# Mutating a minibinder against an Opitutae BCE-2095-like domain

The binder covers a mostly helical surface on its target, the BCE-2095-like N-terminal domain-containing protein from Opitutae. Phenylalanines and leucines give this surface a hydrophobic character, with polar and charged side chains lying among them.

Target sequence: MEIDAQDAFEIIFFENLLKKDSKNPETLELLGGLYSKYEMVNQALRIDRRLARISPQNPRVQYNLACTLCLLGRKREALESLRKAIELGYDDRNWLIQDSDLNSLKNHPEFQSLVEACGQSL

Starting minibinder, 64 residues: MKSYMELGEEHGLIIMKKIKDPSLAIKYYFRLVKMTKEAEAKGISKEEAVKLLDEIIEEFRKEN

Modelled complex:
């Protein structure tokens, strides 16, 4: 996938910002989005793990980490992060079912249980 | 002849070399991007666009 010239510049810019402050959440989120856009999965994992350390209570951070782990074939870790996201309030069941990043988990019994639990506010 | 985007990127390099506060660097980087896009959309001459981008860099230096 060809990287757009402005996106390529932004990757360099935000990578340099992280050299100055390796835990700045705004930079991590911006850079992580660029890595994900271009399927740079290993770089995205490093970002997602750091964000999960900084913001462990954010369900979107745990969800994104689960997706990246799943794309890397790390299914047990992906299921653990996905469970955390749902426990923290992730409630978009329709996207959970449709998200192709999670395809390798779709037949796993724990994933099916998590789909059923997602969005339950009873 | 440099494009508007190249002019914006050259000014972004100045921010990149002088970063003391990452949040401030992000703020001024996106101000450069916005100004560059507006200058191109409005047909502002590249000479005038450089002056506007220089003003943003001067503000960054004072605040940084």

All structures and effects on binding described here are computed predictions, not laboratory measurements. Each variant is made from the working design, meaning the best one so far, and is compared with it.

## L13->I, I15->F and P22->D

Together, L13->I, I15->F and P22->D are predicted to be damaging. In the starting binder, L13 and I15 on helix 1 rest against target F9 and F13 respectively, while P22 on helix 2 meets target L17 and D21. The variant cannot be placed reliably on the target. An aspartate near target D21 might be repelled, but the effects of the three mutations cannot be separated.

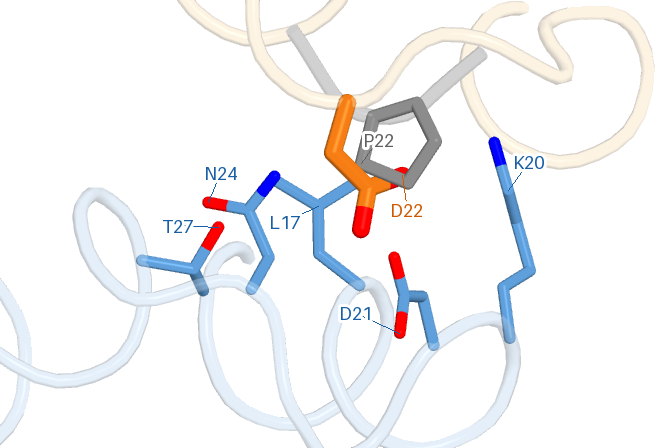
Binder P22->D near target L17, D21 and N24, with the old side chain in gray, the new one in orange and target residues in blue. Here and below, any dashes link polar atoms that lie close in one sampled model; some don't hold up in repeat predictions, and the text doesn't count them.

## Y29->N

The mutation Y29->N, on helix 2, ranks lower than the working design. The tyrosine lies against target F9, E10 and F13 and forms a hydrogen bond with E10. With asparagine, no dependable binding arrangement emerges. Its short amide can form hydrogen bonds, but probably lacks both the reach and the broad packing surface of the ring.

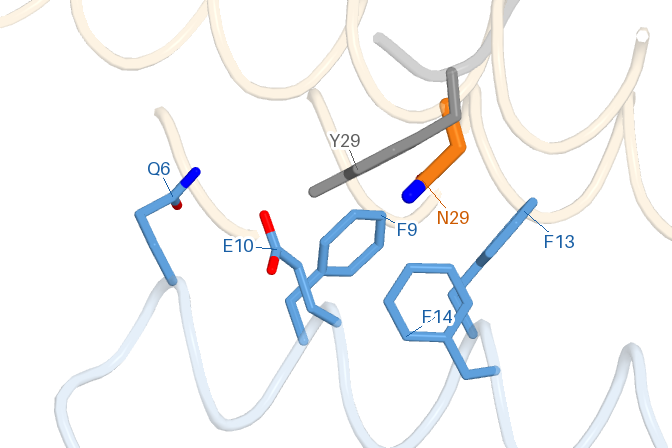
Binder Y29->N among target F9, E10 and F13.

## I15->W, S23->K and F30->I

Combining I15->W, S23->K and F30->I lowers the ranking. Beforehand, binder I15 contacts target F13, binder S23 grazes target N24 and E26, and binder F30 sits against target F14 and L30. Afterward, the binder's position is uncertain. Two of these mutations keep a hydrophobic side chain but alter its shape, which could spoil the fit, although the lysine may also contribute.

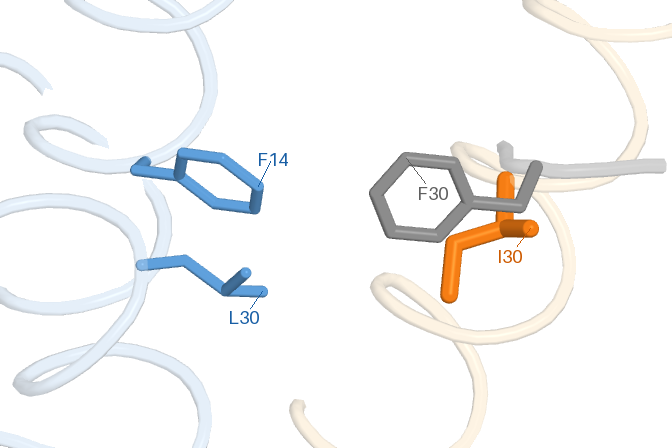
Binder F30->I beside target F14 and L30.

## I26->S

On helix 2, I26->S is predicted to be damaging. The isoleucine nestles against target L17, E26 and L30, whereas the serine variant has no well-defined placement. A small hydroxyl side chain is probably a poor substitute for branched hydrocarbon between the target's leucines.

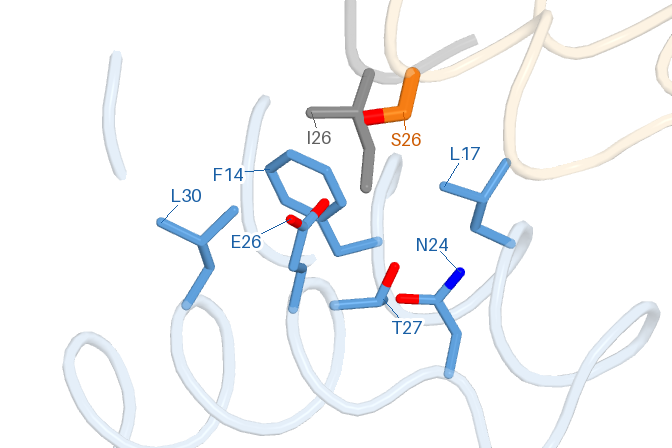
Binder I26->S with target L17, E26 and L30.

## M35->A

The M35->A variant ranks about the same, so the mutation is predicted to be tolerated. Neither side chain at this helix 2 position keeps a consistent contact with the target, which likely explains the indifference. The working design retains methionine.

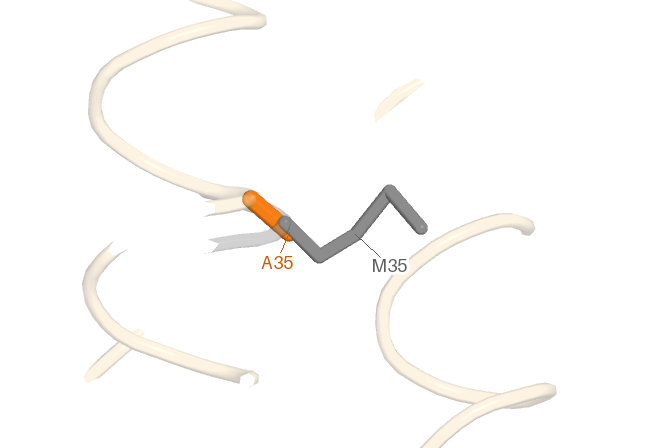
Binder M35->A, with no target residue close enough to be drawn.

## I26->Y

With I26->Y, the design ranks lower. The isoleucine's contacts with target L17, E26 and L30 give way to a complex too uncertain to interpret. Tyrosine is much larger than serine, yet both rank below isoleucine, suggesting that this site is sensitive to shape as well as polarity.

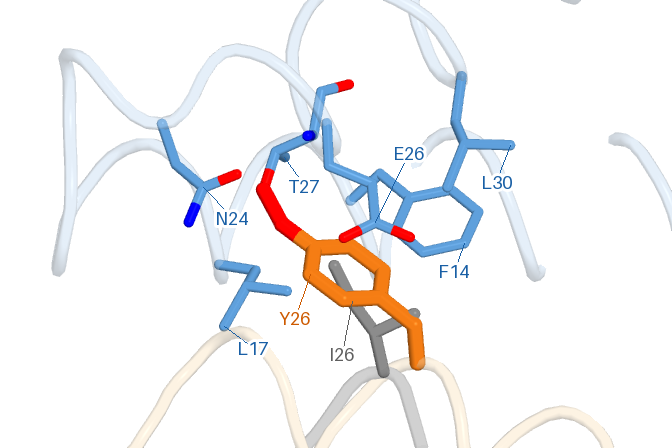
Binder I26->Y near target F14, L17, E26 and L30.

## P22->K

The prediction for P22->K is that it is damaging. Proline sits at the beginning of helix 2, against target L17 and D21, and the lysine variant cannot be positioned with confidence. A positive charge might seem a good partner for target D21, but proline's compact ring and restrained backbone may matter more here.

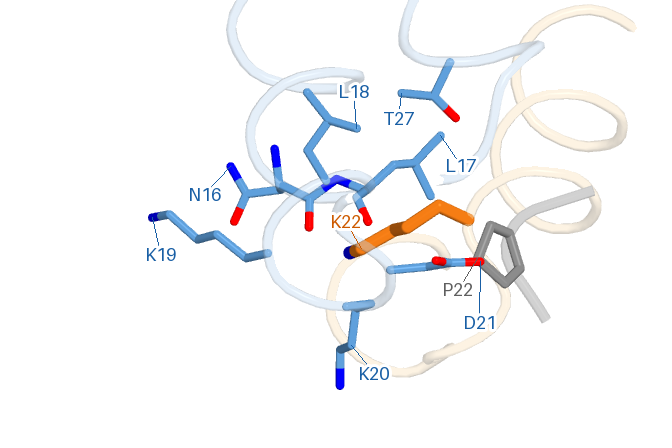
Binder P22->K, laid onto the earlier design's pose, near target L17, K20 and D21.

## E9->Q

The helix 1 mutation E9->Q is predicted to be strongly advantageous. Glutamate leans on target F9, and glutamine keeps that contact while adding a hydrogen bond to target Q6. Elsewhere, binder Y29 also gains a hydrogen bond to target Q6, and binder P22 comes against target N24.

Glutamine is nearly the same size as glutamate, but it is neutral and can donate hydrogen bonds as well as accept them. Either property could help beside this acidic stretch of the target. Q9 enters the working design.

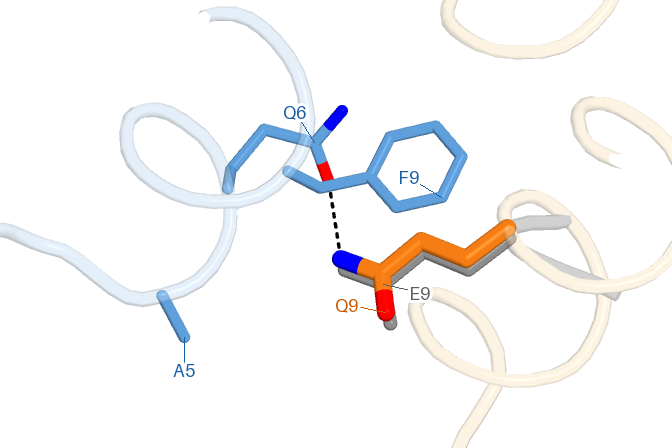
Binder E9->Q beside target A5, Q6 and F9.

## F30->G

Removing a helix 2 side chain with F30->G ranks far lower. Phenylalanine covers target F14 and L30, while glycine makes no lasting contact. Binder M5 also loses target A5, and binder P22 loses target N24. The missing hydrophobic surface is a likely cause, perhaps compounded by glycine's tendency to loosen helices.

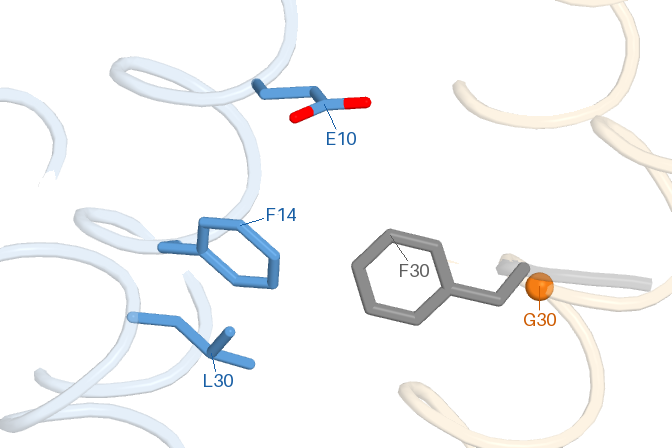
Binder F30->G with target E10, F14 and L30.

## M16->R, A25->I and I26->T

As a group, M16->R, A25->I and I26->T are predicted to be severely damaging. On helix 1, arginine preserves methionine's contacts with target F13 and N16 and adds a backbone hydrogen bond to target K20. Binder I25 presses on target F13 and L17, which alanine only brushes, and binder Y29 gains target F14.

However, threonine at binder position 26 keeps only target E26, giving up L17, T27 and L30. Binder M5, I15 and I19 also lose target A5, F13 and L17 respectively. The lost hydrophobic packing plausibly outweighs the gains, though no single mutation can be blamed.

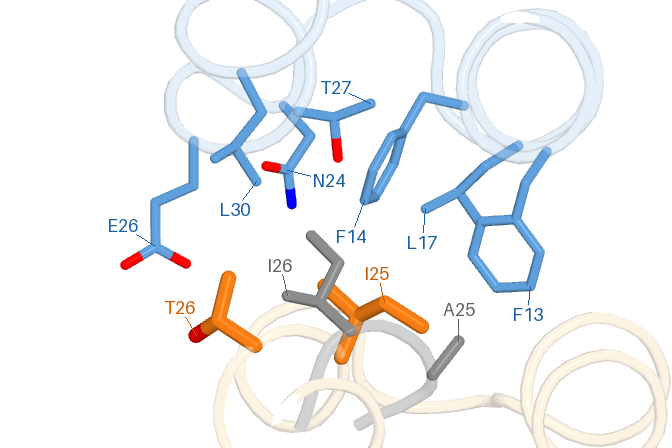
Binder I26->T and A25->I near target F13, L17, E26 and L30.

## S23->K

On its own, S23->K ranks lower. This helix 2 serine lightly touches target N24 and E26. Lysine only skims target N24, and neighboring binder P22 loses its contact with that residue. No salt bridge to target E26 appears, so the longer side chain may disturb the local fit without offering anything in return.

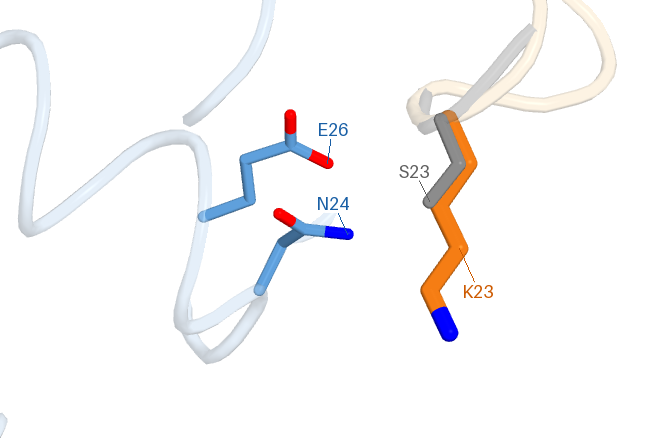
Binder S23->K beside target N24 and E26.

## Q9->E, L13->R and I15->L

The helix 1 mutations Q9->E, L13->R and I15->L are predicted to be damaging in combination. Binder positions 9 and 13 still contact target F9, and position 15 still contacts target F13. What disappears is the hydrogen bonding to target Q6, from both binder position 9 and Y29. This agrees with the earlier comparison of glutamate and glutamine, although the other mutations may share responsibility.

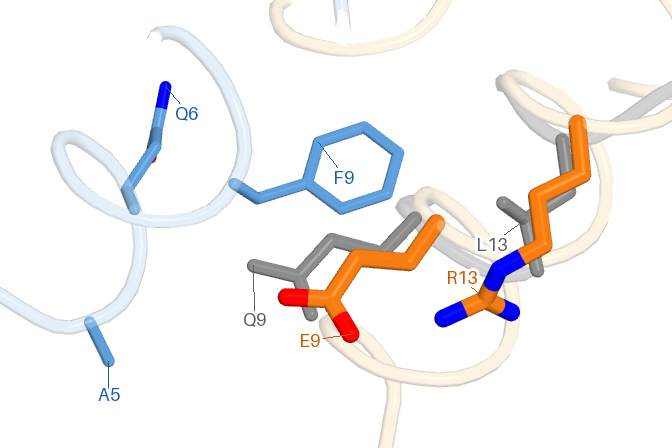
Binder Q9->E and L13->R around target A5, Q6 and F9.

## L13->P

The L13->P variant ranks far lower. Leucine rests on target F9, but with proline the complex has no trustworthy arrangement. Proline lacks the backbone hydrogen needed for helical hydrogen bonding, so it probably distorts helix 1. The same residue that suits the beginning of a helix, as at binder position 22, can disrupt its middle.

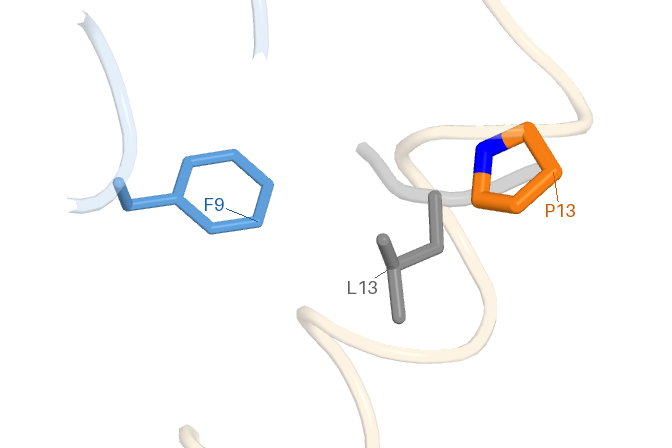
Binder L13->P, laid onto the earlier design's pose, next to target F9.

## Q9->A, M16->Q and I19->V

Introducing Q9->A, M16->Q and I19->V is predicted to be damaging. Alanine retains target F9 but loses the hydrogen bond to target Q6. Binder Q16 stays against target F13 and N16, adding hydrogen bonds to N16 and the backbone of F13, plus a backbone hydrogen bond to target K20. In the loop, valine scarcely reaches target L17 and K20, where isoleucine makes full contact.

Elsewhere, binder S23 gains a hydrogen bond to target N24 and binder A25 meets target L17, while binder I15 and I26 lose target F13 and L17 respectively. New hydrogen bonds do not guarantee a higher ranking, perhaps because polar groups must give up water to form them.

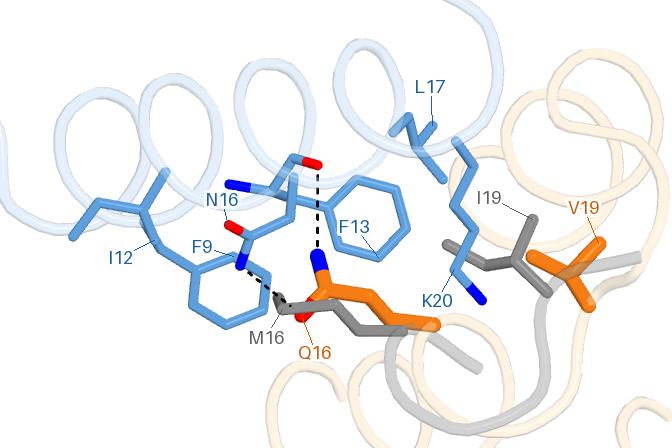
Binder M16->Q and I19->V along target F13, N16, L17 and K20.

## M16->W

With M16->W, the design ranks far lower. Tryptophan keeps methionine's contacts with target F13 and N16 and extends to K20, but binder I15 loses target F13. The rigid ring may crowd a site that flexible methionine fits easily, though the contacts alone do not explain so large a drop.

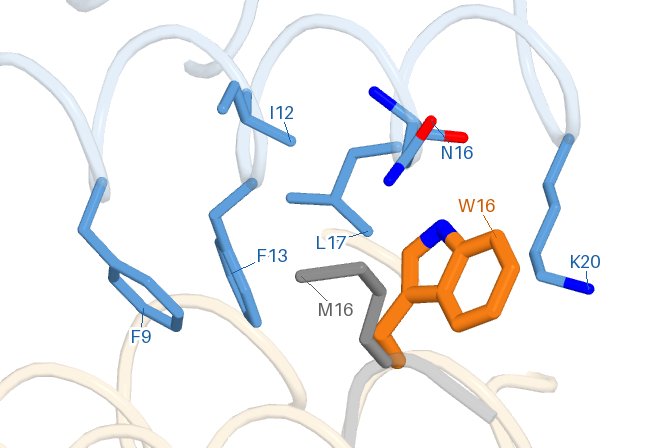
Binder M16->W near target F13, N16 and K20.

## I19->A

Shortening a loop side chain with I19->A is predicted to be advantageous. Isoleucine lies against target L17 and K20, whereas alanine just grazes K20. In exchange, binder M16 gains a backbone hydrogen bond to target K20, and binder A25 settles against target L17. Less bulk in the loop may let the flanking helices seat better. A19 joins Q9 in the working design.

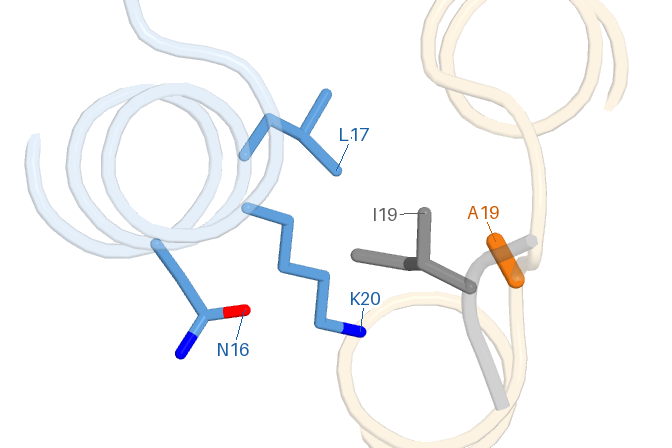
Binder I19->A beside target N16, L17 and K20.

## P22->D

Tried alone, P22->D ranks lower. In the current working design, the proline contacts target D21 and N24. Aspartate contacts target L17 and N24 and forms a hydrogen bond with T27, but it puts a negative charge close to target D21. Binder I26 also loses target L17. Repulsion may add to the cost, but since lysine also ranks lower here, losing proline is a plausible common cause.

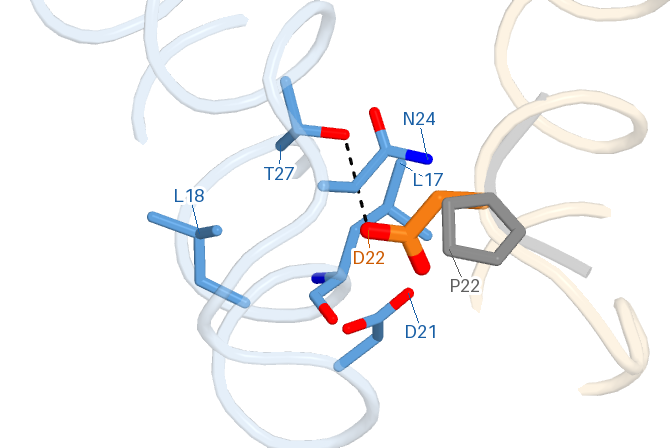
Binder P22->D among target L17, D21, N24 and T27.

## A25->F, I26->V and Y29->Q

Changing helix 2 with A25->F, I26->V and Y29->Q is predicted to be highly damaging. The binder adopts a different pose, with position 25 moving from target F13 and L17 to target E26, T27 and L30, a patch previously covered by binder I26. The valine makes only a glancing contact with target L30.

Binder Q29 meets target F14, abandoning the tyrosine's packing and its hydrogen bonds to target Q6 and E10. Adding bulk at one position while removing it at two others probably changes how the whole helix fits.

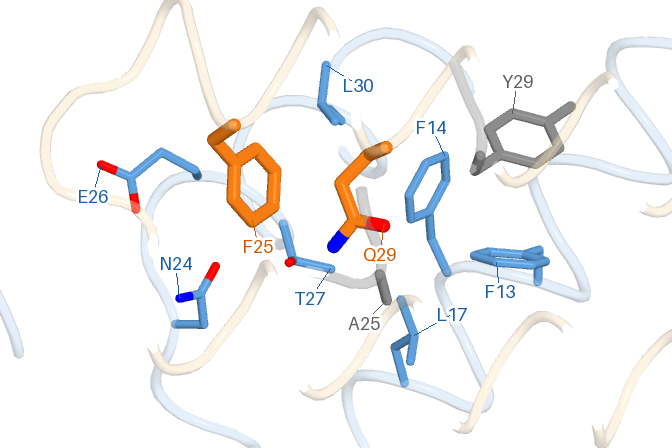
Binder Y29->Q and A25->F with target F13, F14, E26, T27 and L30.

## Q9->W, K18->W and F60->Y

The variant carrying Q9->W, K18->W and F60->Y ranks higher. In the working design, binder Q9 at this stage shows only its contact with target F9. Tryptophan spreads across target A5, Q6 and F9 and forms a hydrogen bond with Q6. Binder A19 also closes onto target K20, and binder S23 gains a hydrogen bond to target N24.

Binder K18 on helix 1 brushes target K20, while W18 has no persistent target contact, and neither residue at position 60 on helix 3 has one. W9 is therefore the most visible candidate for the gain, but no variant isolates it. All three mutations are carried forward.

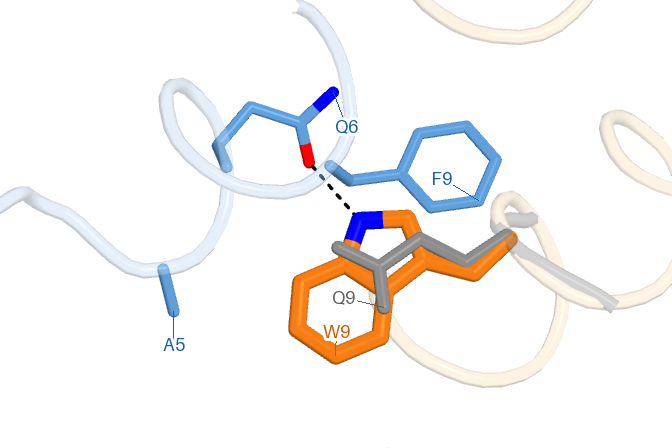
Binder Q9->W beside target A5, Q6 and F9.

## The resulting design

The best design overall carries E9->W, K18->W, I19->A and F60->Y relative to the start. It ranks far higher than the starting binder, and its interface is predicted with confidence.

Final sequence: MKSYMELGWEHGLIIMKWAKDPSLAIKYYFRLVKMTKEAEAKGISKEEAVKLLDEIIEEYRKEN

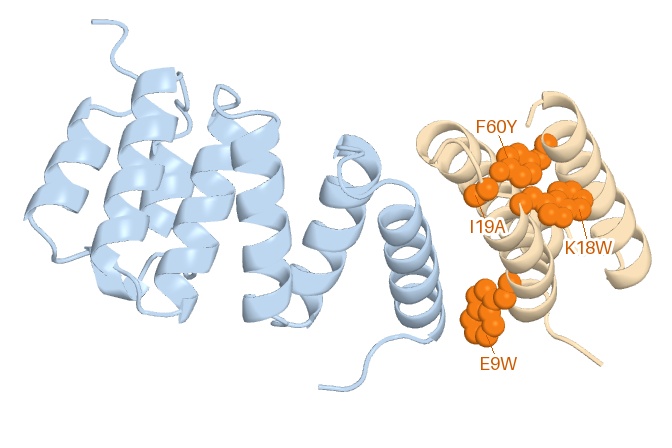
The whole final complex, with the target in pale blue, the binder in pale orange and the side chains that differ from the start as orange spheres.

## What this target wants from a binder

The predictions favor hydrophobic coverage of target F9, F13, F14, L17 and L30, supported by hydrogen bonds to target Q6 and E10. On binder helix 2, that means a branched hydrocarbon at I26, a ring with a hydroxyl at Y29 and an aromatic side chain at F30. Proline is preferred at position 22, and serine over lysine at 23.

On binder helix 1, L13, I15 and flexible M16 cover target F9 and F13. Binder position 9 fares best with a neutral side chain that can both lie against target F9 and form a hydrogen bond with target Q6: glutamine or, alongside its accompanying mutations, tryptophan. In the loop, small alanine is favored over isoleucine at position 19.

The predictions argue against glutamate at binder position 9, proline at 13, tryptophan at 16, either charge at 22, serine or tyrosine at 26, and loss of the rings at 29 and 30. They generally favor preserving the hydrophobic fit over trading it for extra hydrogen bonds.